Notebook: a minibinder against a putative quinol monooxygenase

The target was a putative quinol monooxygenase from Micrococcaceae, possibly one domain of a longer protein: MPVFTAKAGHEATLHEALLGLQSLSRKDTGCLEYTVFSDDQRPGTFVLIEGWVRHTDLEAHNEEVHVKEFVNGVQPLLAVPFSVTPLTPLV

The starting minibinder had 63 residues: SLSPEELELRRRYLRAAREFARLRFSDVSSVTLVFNDDGSFEFYVDGREYENPEELEDFVFSQ

Predicted structure:
Amino acid sequence: MPVFTAKAGHEATLHEALLGLQSLSRKDTGCLEYTVFSDDQRPGTFVLIEGWVRHTDLEAHNEEVHVKEFVNGVQPLLAVPFSVTPLTPLV
Amino acid sequence: SLSPEELELRRRYLRAAREFARLRFSDVSSVTLVFNDDGSFEFYVDGREYENPEELEDFVFSQ
């Protein structure tokens, strides 16, 4: 199950939350790319593309308050809530 | 700082990584590349490091 699949009726709200995350994450040190795409073949599913200068920048991003707030607020919008691990890749 | 050529190469990798993941996995929500100072990279799909990142590199340069 993809991480960013919305519960039925919550698609626009999830998209807006992801766009907020995109905007703030693009300002995090070392961020080369942070872009949310809608998946036309999977309605209500979004794809996140990230690029980072170095591993420690990704780690620091994962500890940002705005990321932690997003992770907490997004759970009720997801068809399959993710685990206690962060949204970004575990390393 | 990164030169324009370095930035374009990294953007090429990022575009290719999305397409590579779509071709190899049925349900992808997340693709992450980390570009290291030594010229290597880390490639993650849905939070898991891909076992054979050289396959992405081959894909990038086969296009």

Every structure and every binding effect described here was computed, and none was measured.

The first step made a single mutation in the binder's first helix, Leu14 to Phe. It is predicted to impair binding relative to the reference, meaning the best design so far, which here was the starting design. Leu14 had rested against the target's Glu33 and Gly51. Phe14 kept both neighbors and added the target's Leu32, but the binder's Phe35 lost its own contact with Leu32. One possible reading is that the larger ring crowded a spot already served by Phe35. The reference stayed as it was.

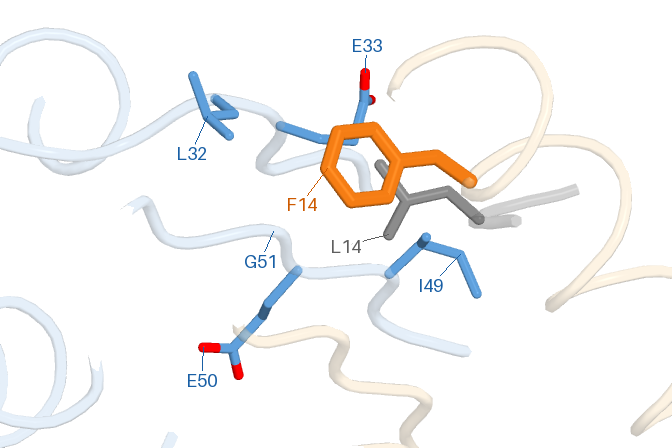
Binder mutation Leu14 to Phe, with the old side chain in gray, the new one in orange and target residues, including Leu32, Glu33 and Gly51, in blue. These views use one predicted model apiece and draw its polar contacts as dashes; some don't hold up in repeat predictions, and the text doesn't count them.

The second step changed two neighbors where a loop runs into the binder's first strand: Ser29 to Gln and Ser30 to Phe. Together they are predicted to improve binding, and both were carried forward into a new reference. Residue 29 kept its backbone pairing with the target's Leu48, and the longer Gln also reached Pro2. Ser30 had only grazed Leu48, whereas Phe30 lay against Leu48, Glu50, Pro86 and Leu87. The gain came even though Asp27 lost its salt bridge with the target's Arg42. Replacing a small polar side chain with a large nonpolar one probably suited this mostly greasy patch, though the pair was not tested separately here.

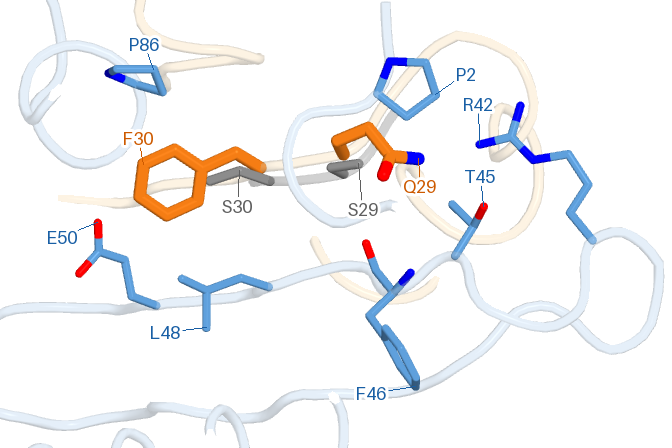
Binder mutations Ser29 to Gln and Ser30 to Phe, shown with target residues including Pro2, Leu48, Glu50 and Pro86.

Next came Gln29 to Pro in the loop with Val34 to Ile in the first strand. The pair is predicted to be strongly harmful. In the reference, Gln29 touched the target's Pro2 and shared a backbone hydrogen bond with Leu48, while Val34 sat against Arg54, His55 and Leu58. The variant could not be placed on the target with any certainty, so its new contacts cannot be read. Proline lacks the backbone hydrogen that ordinary residues can offer, which may have hurt at position 29, but the share owed to Ile34 is unknown. Neither mutation was kept.

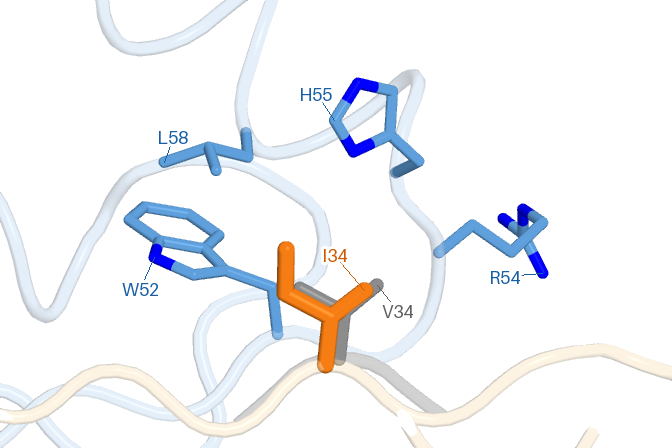
Binder mutation Val34 to Ile, shown with target residues Trp52, Arg54, His55 and Leu58.

The fourth step paired Leu14 to Pro in the helix with Thr32 to Asn in the first strand. Predicted binding dropped sharply, and the reference was retained. Leu14 had been covering the target's Leu32, Glu33 and Gly51; Thr32 had a hydrogen bond to Glu50 and leaned on Glu50 and Pro89. No dependable placement emerged for the variant. Proline tends to disrupt helices, a likely contributor here, although the Asn change cannot be cleared.

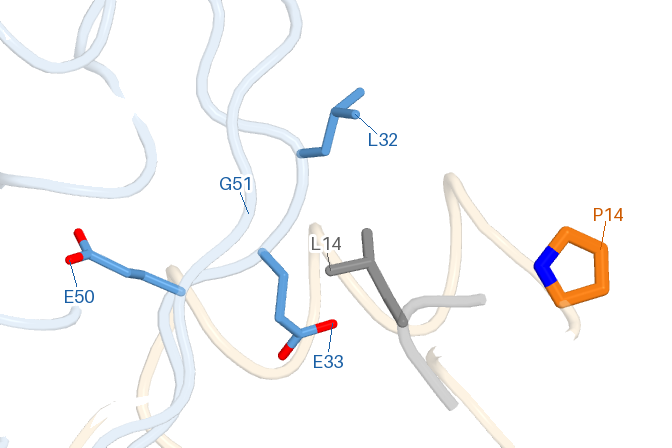
Binder mutation Leu14 to Pro, with the variant laid onto the earlier design's pose, near target residues Leu32, Glu33, Glu50 and Gly51.

Three mutations were then combined: Arg10 to Met and Ala17 to Arg, both in the helix, and Tyr44 to His in the second strand. This set is predicted to diminish binding severely. Arg10 had lain along the target's Leu32, Ala17 had just brushed Ile49, and Tyr44 had covered Pro89. The computed pose became unreliable. A large charged Arg in place of a small Ala beside nonpolar Ile49 may have been costly, but the three effects cannot be separated. The reference did not change.

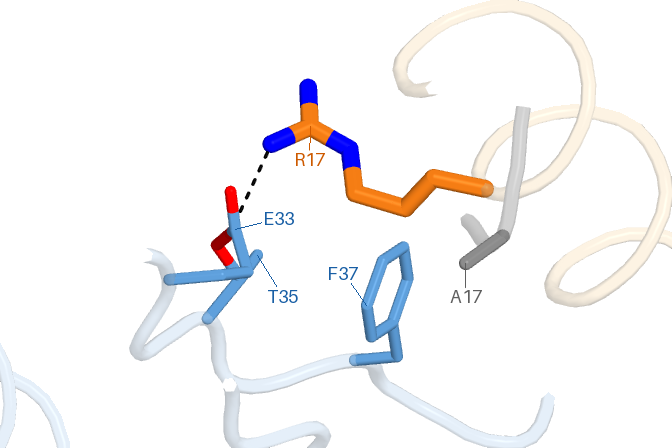
Binder mutation Ala17 to Arg, shown with target residues Glu33, Thr35 and Phe37.

The sixth step made three more mutations: Gln29 to Leu in the loop, and Thr32 to Phe and Phe35 to Trp in the first strand. Together they are predicted to be very harmful, and all three were dropped. At stake were Gln29's contact with the target's Pro2, Thr32's hydrogen bond to Glu50, and Phe35's contact with Leu32, along with the backbone pairings of residues 29 and 35. The variant had no trustworthy position on the target. Loss of polar groups at 29 and 32 may have contributed, but no single mutation can be blamed.

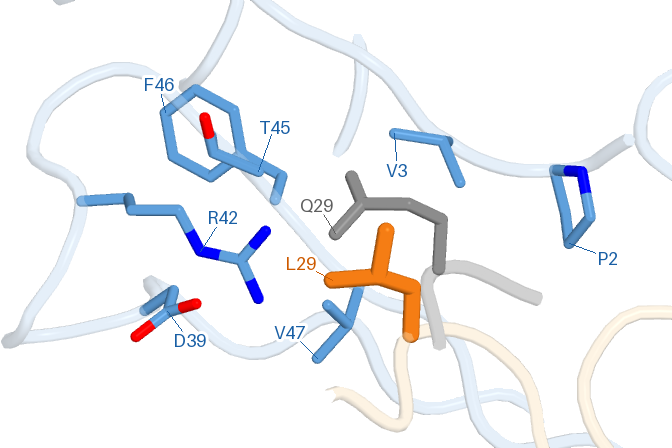
Binder mutation Gln29 to Leu, shown with target residues including Pro2, Val3, Arg42 and Thr45.

Position 32 was changed again in the following step, this time as Thr32 to Trp, together with Phe25 to Asn in a loop. The outcome is another large predicted loss, leaving the reference in place. Phe25 had touched the target's Phe37, Asp39 and Val47, and its backbone had bonded to Arg42. Thr32 had served Glu50 and Pro89 as before. The variant's placement was too uncertain to interpret. Asn is smaller and more polar than Phe, so it would probably cover Phe37 and Val47 less well; how much Trp32 added to the damage is unclear.

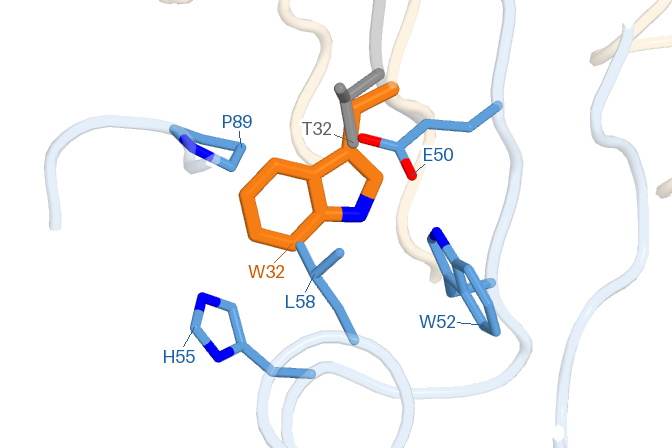
Binder mutation Thr32 to Trp, with the variant laid onto the earlier design's pose, near target residues including Glu50, Trp52, Leu58 and Pro89.

The eighth step tested Phe30 to Thr alone, in the first strand. It is predicted to impair binding, and Phe30 was retained. Of the target residues Phe30 had covered, Leu48, Glu50, Pro86 and Leu87, Thr30 kept only Leu48. Phe25 also lost Asp39 and Val47, and a backbone pairing between the binder's Gly47 and the target's Leu90 disappeared. The simplest inference is that Thr was too small to cover this nonpolar surface.

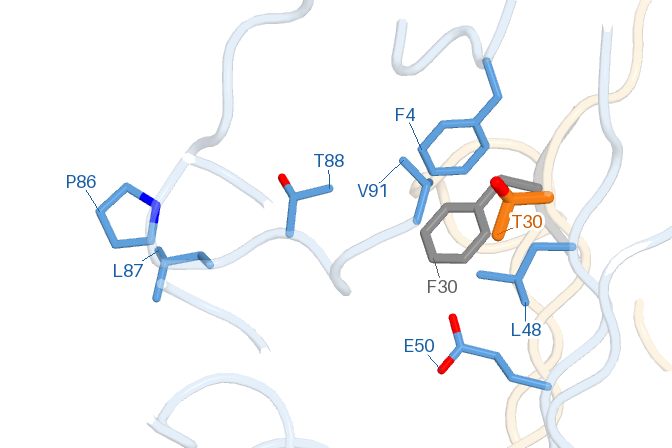
Binder mutation Phe30 to Thr, shown with target residues including Leu48, Glu50, Pro86 and Leu87.

Leu33 to Ala, also in the first strand, was the next single mutation. It is predicted to be badly harmful. The contacts do not explain this directly: Leu33's listed bonds to the target's Glu50 and Trp52 ran through its backbone, which Ala also has. The variant's pose was not dependable. Perhaps the larger nonpolar side chain was needed inside the binder itself. Leu33 stayed in the reference.

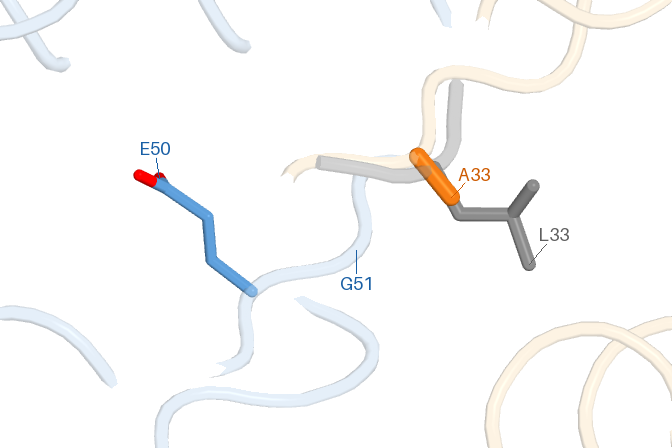
Binder mutation Leu33 to Ala, shown with target residues Glu50 and Gly51.

In the tenth step, Val34 to Ala was made alone in the same strand. It is predicted to be helpful, and Ala34 entered the reference. The smaller residue gave up the target's Arg54 but kept His55 and Leu58. Meanwhile, Gln29's side chain gained hydrogen bonds to Thr5 and to the backbones of Val3 and Phe4. Some contacts were lost elsewhere, including Phe35 with Leu32 and Phe30 with Pro86. A small side chain may simply fit better here, which would agree with the failure of the pair containing Ile34.

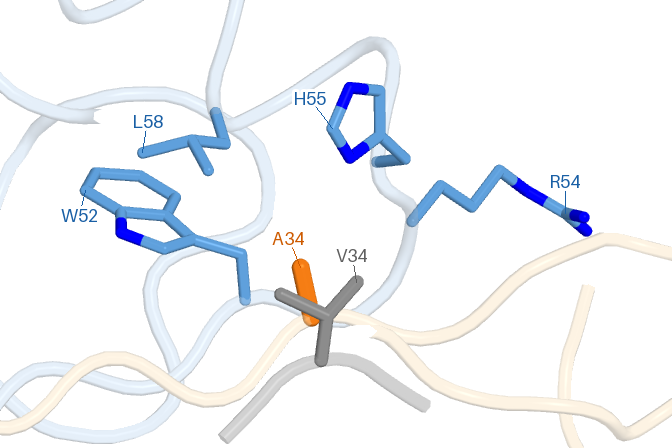
Binder mutation Val34 to Ala, shown with target residues Trp52, Arg54, His55 and Leu58.

The next step joined Val31 to Ile in the first strand, Glu42 to Ala in the second strand and Asp46 to Asn in a loop. As a set, they are predicted to boost binding, and all three were carried forward. Ile31 preserved the backbone pairings with the target's Leu48 and Glu50 and the contact with Ile49. Ala42 only skimmed His55, where Glu42 had rested against it, and Asn46 still touched Val3. Tyr44 gained a hydrogen bond to His55 and Phe35 regained Leu32, while Phe30 lost Leu90 and Thr32 lost Pro89. These mixed changes do not clearly account for the gain, nor do they show which mutation mattered.

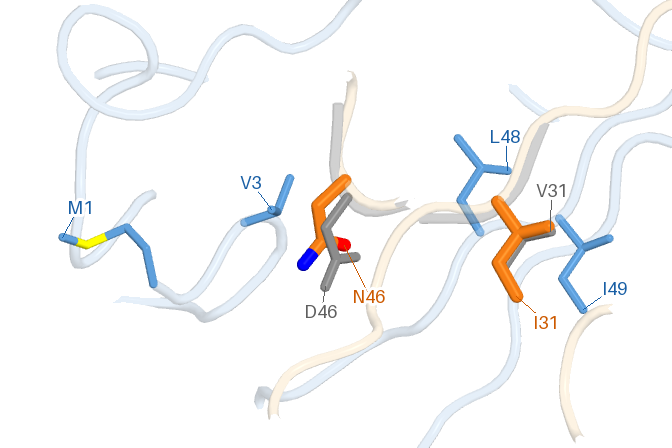
Binder mutations Val31 to Ile and Asp46 to Asn, shown with target residues Met1, Val3, Leu48 and Ile49.

Phe35 to Ser followed, a single mutation in the first strand. A large loss of binding is predicted, so the reference kept Phe35. That residue had covered the target's Leu32 and made backbone pairings with Trp52 and His55. With Ser35, the placement could not be trusted. Ser is small and polar, so loss of nonpolar cover over Leu32 is a reasonable explanation.

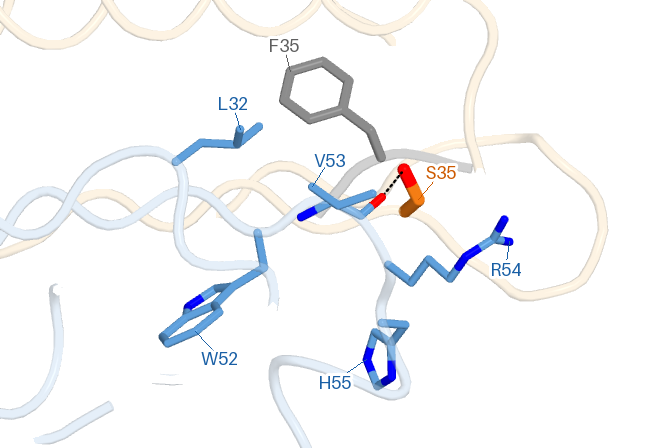
Binder mutation Phe35 to Ser, shown with target residues including Leu32, Trp52 and His55.

The thirteenth step combined Arg18 to Thr in the helix, Phe30 to Ser in the first strand and Ala42 to Gly in the second. The combination is predicted to be harmful and was set aside. Thr18 kept the target's Ile49 but lost Phe37. Ser30 merely skimmed Met1, Pro2 and Leu48, whereas Phe30 had covered Phe4, Leu48, Glu50 and Leu87. Gly42 changed little, still just touching His55. Losing the ring at position 30 probably contributed, consistent with the earlier Thr30 result, but the other mutations may have mattered too.

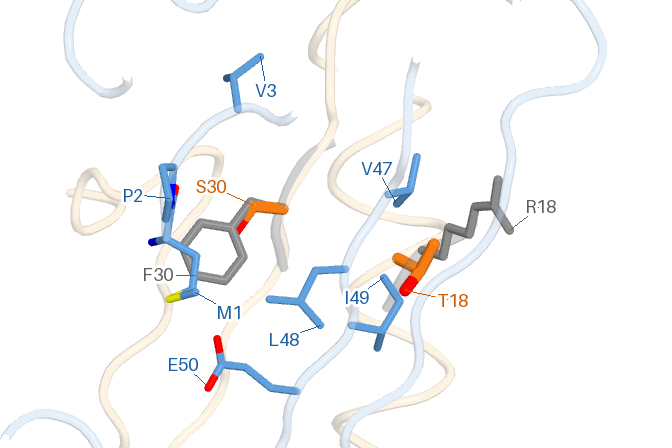
Binder mutations Phe30 to Ser and Arg18 to Thr, shown with target residues including Pro2, Leu48, Ile49 and Glu50.

Three mutations came next: Val28 to Tyr and Gln29 to Leu in the loop, and Tyr44 to Glu in the second strand. They are together predicted to impair binding greatly, and none was adopted. Tyr28 gained contact with the target's Val47. Leu29 still touched Val3 and kept its backbone pairing with Leu48, but lost the side-chain hydrogen bonds to Thr5 and to the backbones of Val3, Phe4 and Phe46. Glu44 lost both the bond to His55 and the cover over Pro89. Leu's inability to form side-chain hydrogen bonds is one likely cost among several.

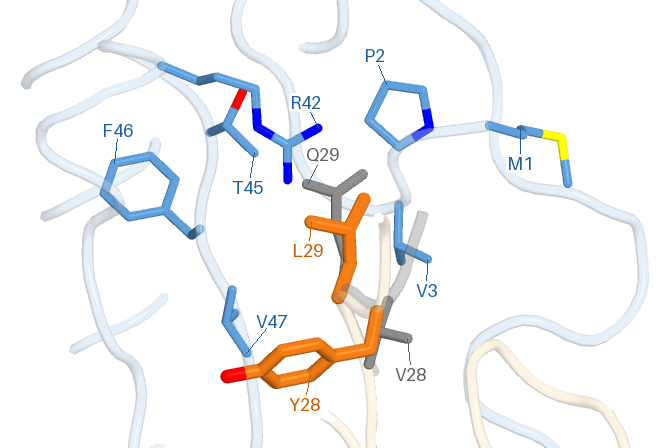
Binder mutations Gln29 to Leu and Val28 to Tyr, shown with target residues including Val3, Arg42, Phe46 and Val47.

The fifteenth step examined Gln29 to Lys alone. Its predicted effect is strongly harmful, and Gln29 remained in the reference. Lys29 touched the target's Val3 and Thr45 and retained the backbone pairing with Leu48, but the side-chain hydrogen bonds made by Gln29 were gone. It also brought a positive charge close to the target's positively charged Arg42. Repulsion between these like charges likely added to the loss.

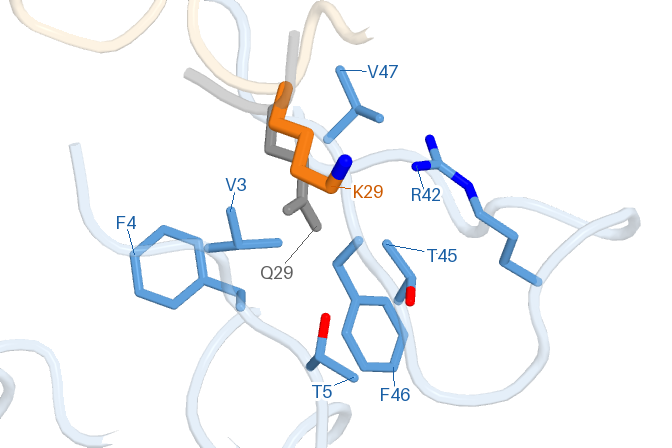
Binder mutation Gln29 to Lys, shown with target residues including Val3, Thr5, Arg42 and Thr45.

Arg11 to Lys, in the helix, was tried by itself next. It is predicted to improve binding, and Lys11 joined the reference. Arg11 had only skimmed the target's Leu32, and Lys11 made no lasting contact. The modelled changes lay elsewhere: Phe30 gained Pro89 and Leu90, Thr32 gained Pro89, and Gln29 lost its bond to the backbone of Phe46. Both side chains are positively charged, and the contacts do not show why this swap should help.

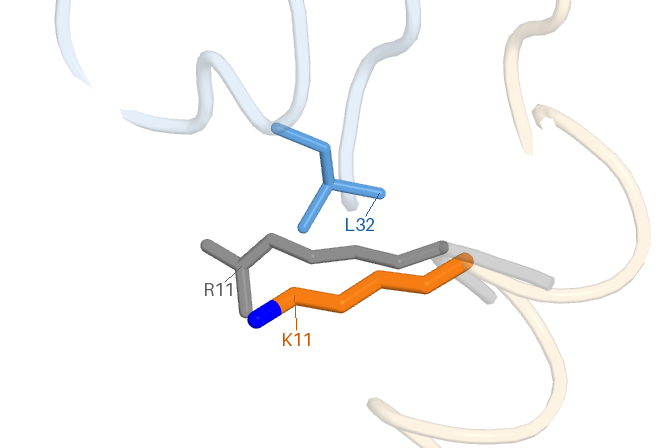
Binder mutation Arg11 to Lys, shown with target residue Leu32.

The seventeenth step paired Asp27 to Gly with Glu49 to Arg, both in loops. The pair is predicted to diminish binding, and the reference stood. Asp27's salt bridge with the target's Arg42 vanished, leaving Gly27 with a slight touch on Met1. Residue 49 had no steady target contact before or after. Phe30 also lost Pro89 and Leu90, and Thr32 lost Pro89. Removing the negative charge opposite Arg42 is a plausible cause, though Arg49 cannot be ruled out.

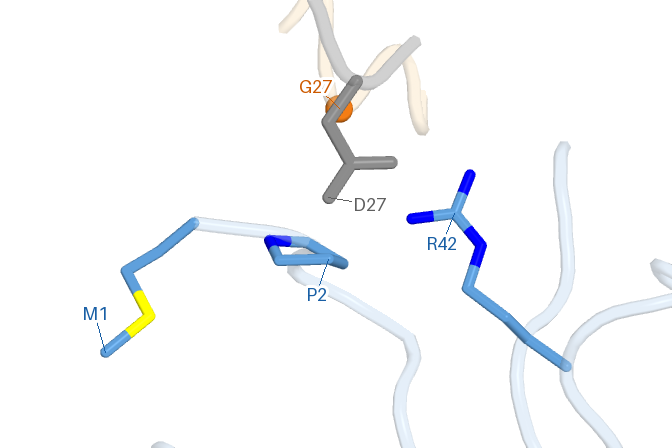
Binder mutation Asp27 to Gly, shown with target residues Met1, Pro2 and Arg42.

The best design overall was therefore the one reached with Arg11 to Lys. It also carried Ser29 to Gln, Ser30 to Phe, Val31 to Ile, Val34 to Ala, Glu42 to Ala and Asp46 to Asn, and is predicted to bind far better than the starting design: SLSPEELELRKRYLRAAREFARLRFSDVQFITLAFNDDGSFAFYVNGREYENPEELEDFVFSQ

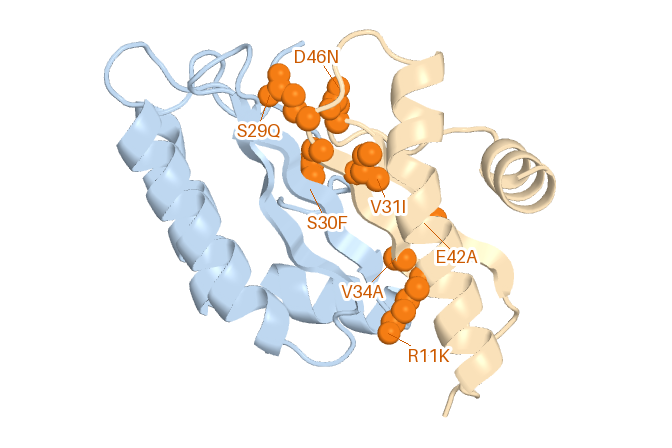
The whole final complex, with the target in pale blue, the binder in pale orange and the side chains that differ from the start as orange spheres.

For this target, the predictions favor a binder whose first strand pairs along the target's Leu48 to His55 stretch, with a different kind of side chain at each position. Position 30 wants a large aromatic residue: Phe30 covers Val3, Phe4, Leu48, Pro89 and Leu90 in the final model, and the smaller Thr was harmful on its own. Position 35 also favors Phe, over Leu32; Ser alone was strongly harmful, while Trp failed only in a combination. Leu33 should stay, although its target contacts do not reveal why. At position 34, small Ala was the better choice, keeping His55 and Leu58 in contact.

Position 29 favors an uncharged side chain able to form hydrogen bonds. Gln reaches Thr5 and the backbones of Val3 and Phe4, whereas Lys, near Arg42, was strongly harmful alone; Pro and Leu also failed, but in company. Thr32, beside Glu50 and Pro89, is best left alone, with the caution that Asn, Phe and Trp were all tested alongside other mutations. In the helix, Leu14 suits the patch formed by Leu32, Glu33 and Gly51 better than Phe does, and Pro there is a poor risk. An acidic residue at 27 can pair with Arg42, a useful but less certain preference, since the first gain came without that salt bridge. Ile31, Ala42 and Asn46 are supported only as a group, and Lys11 is favored without a clear contact-based reason. Above all, the predictions advise against shrinking the aromatic residues at 30 and 35, or placing positive charge at 29.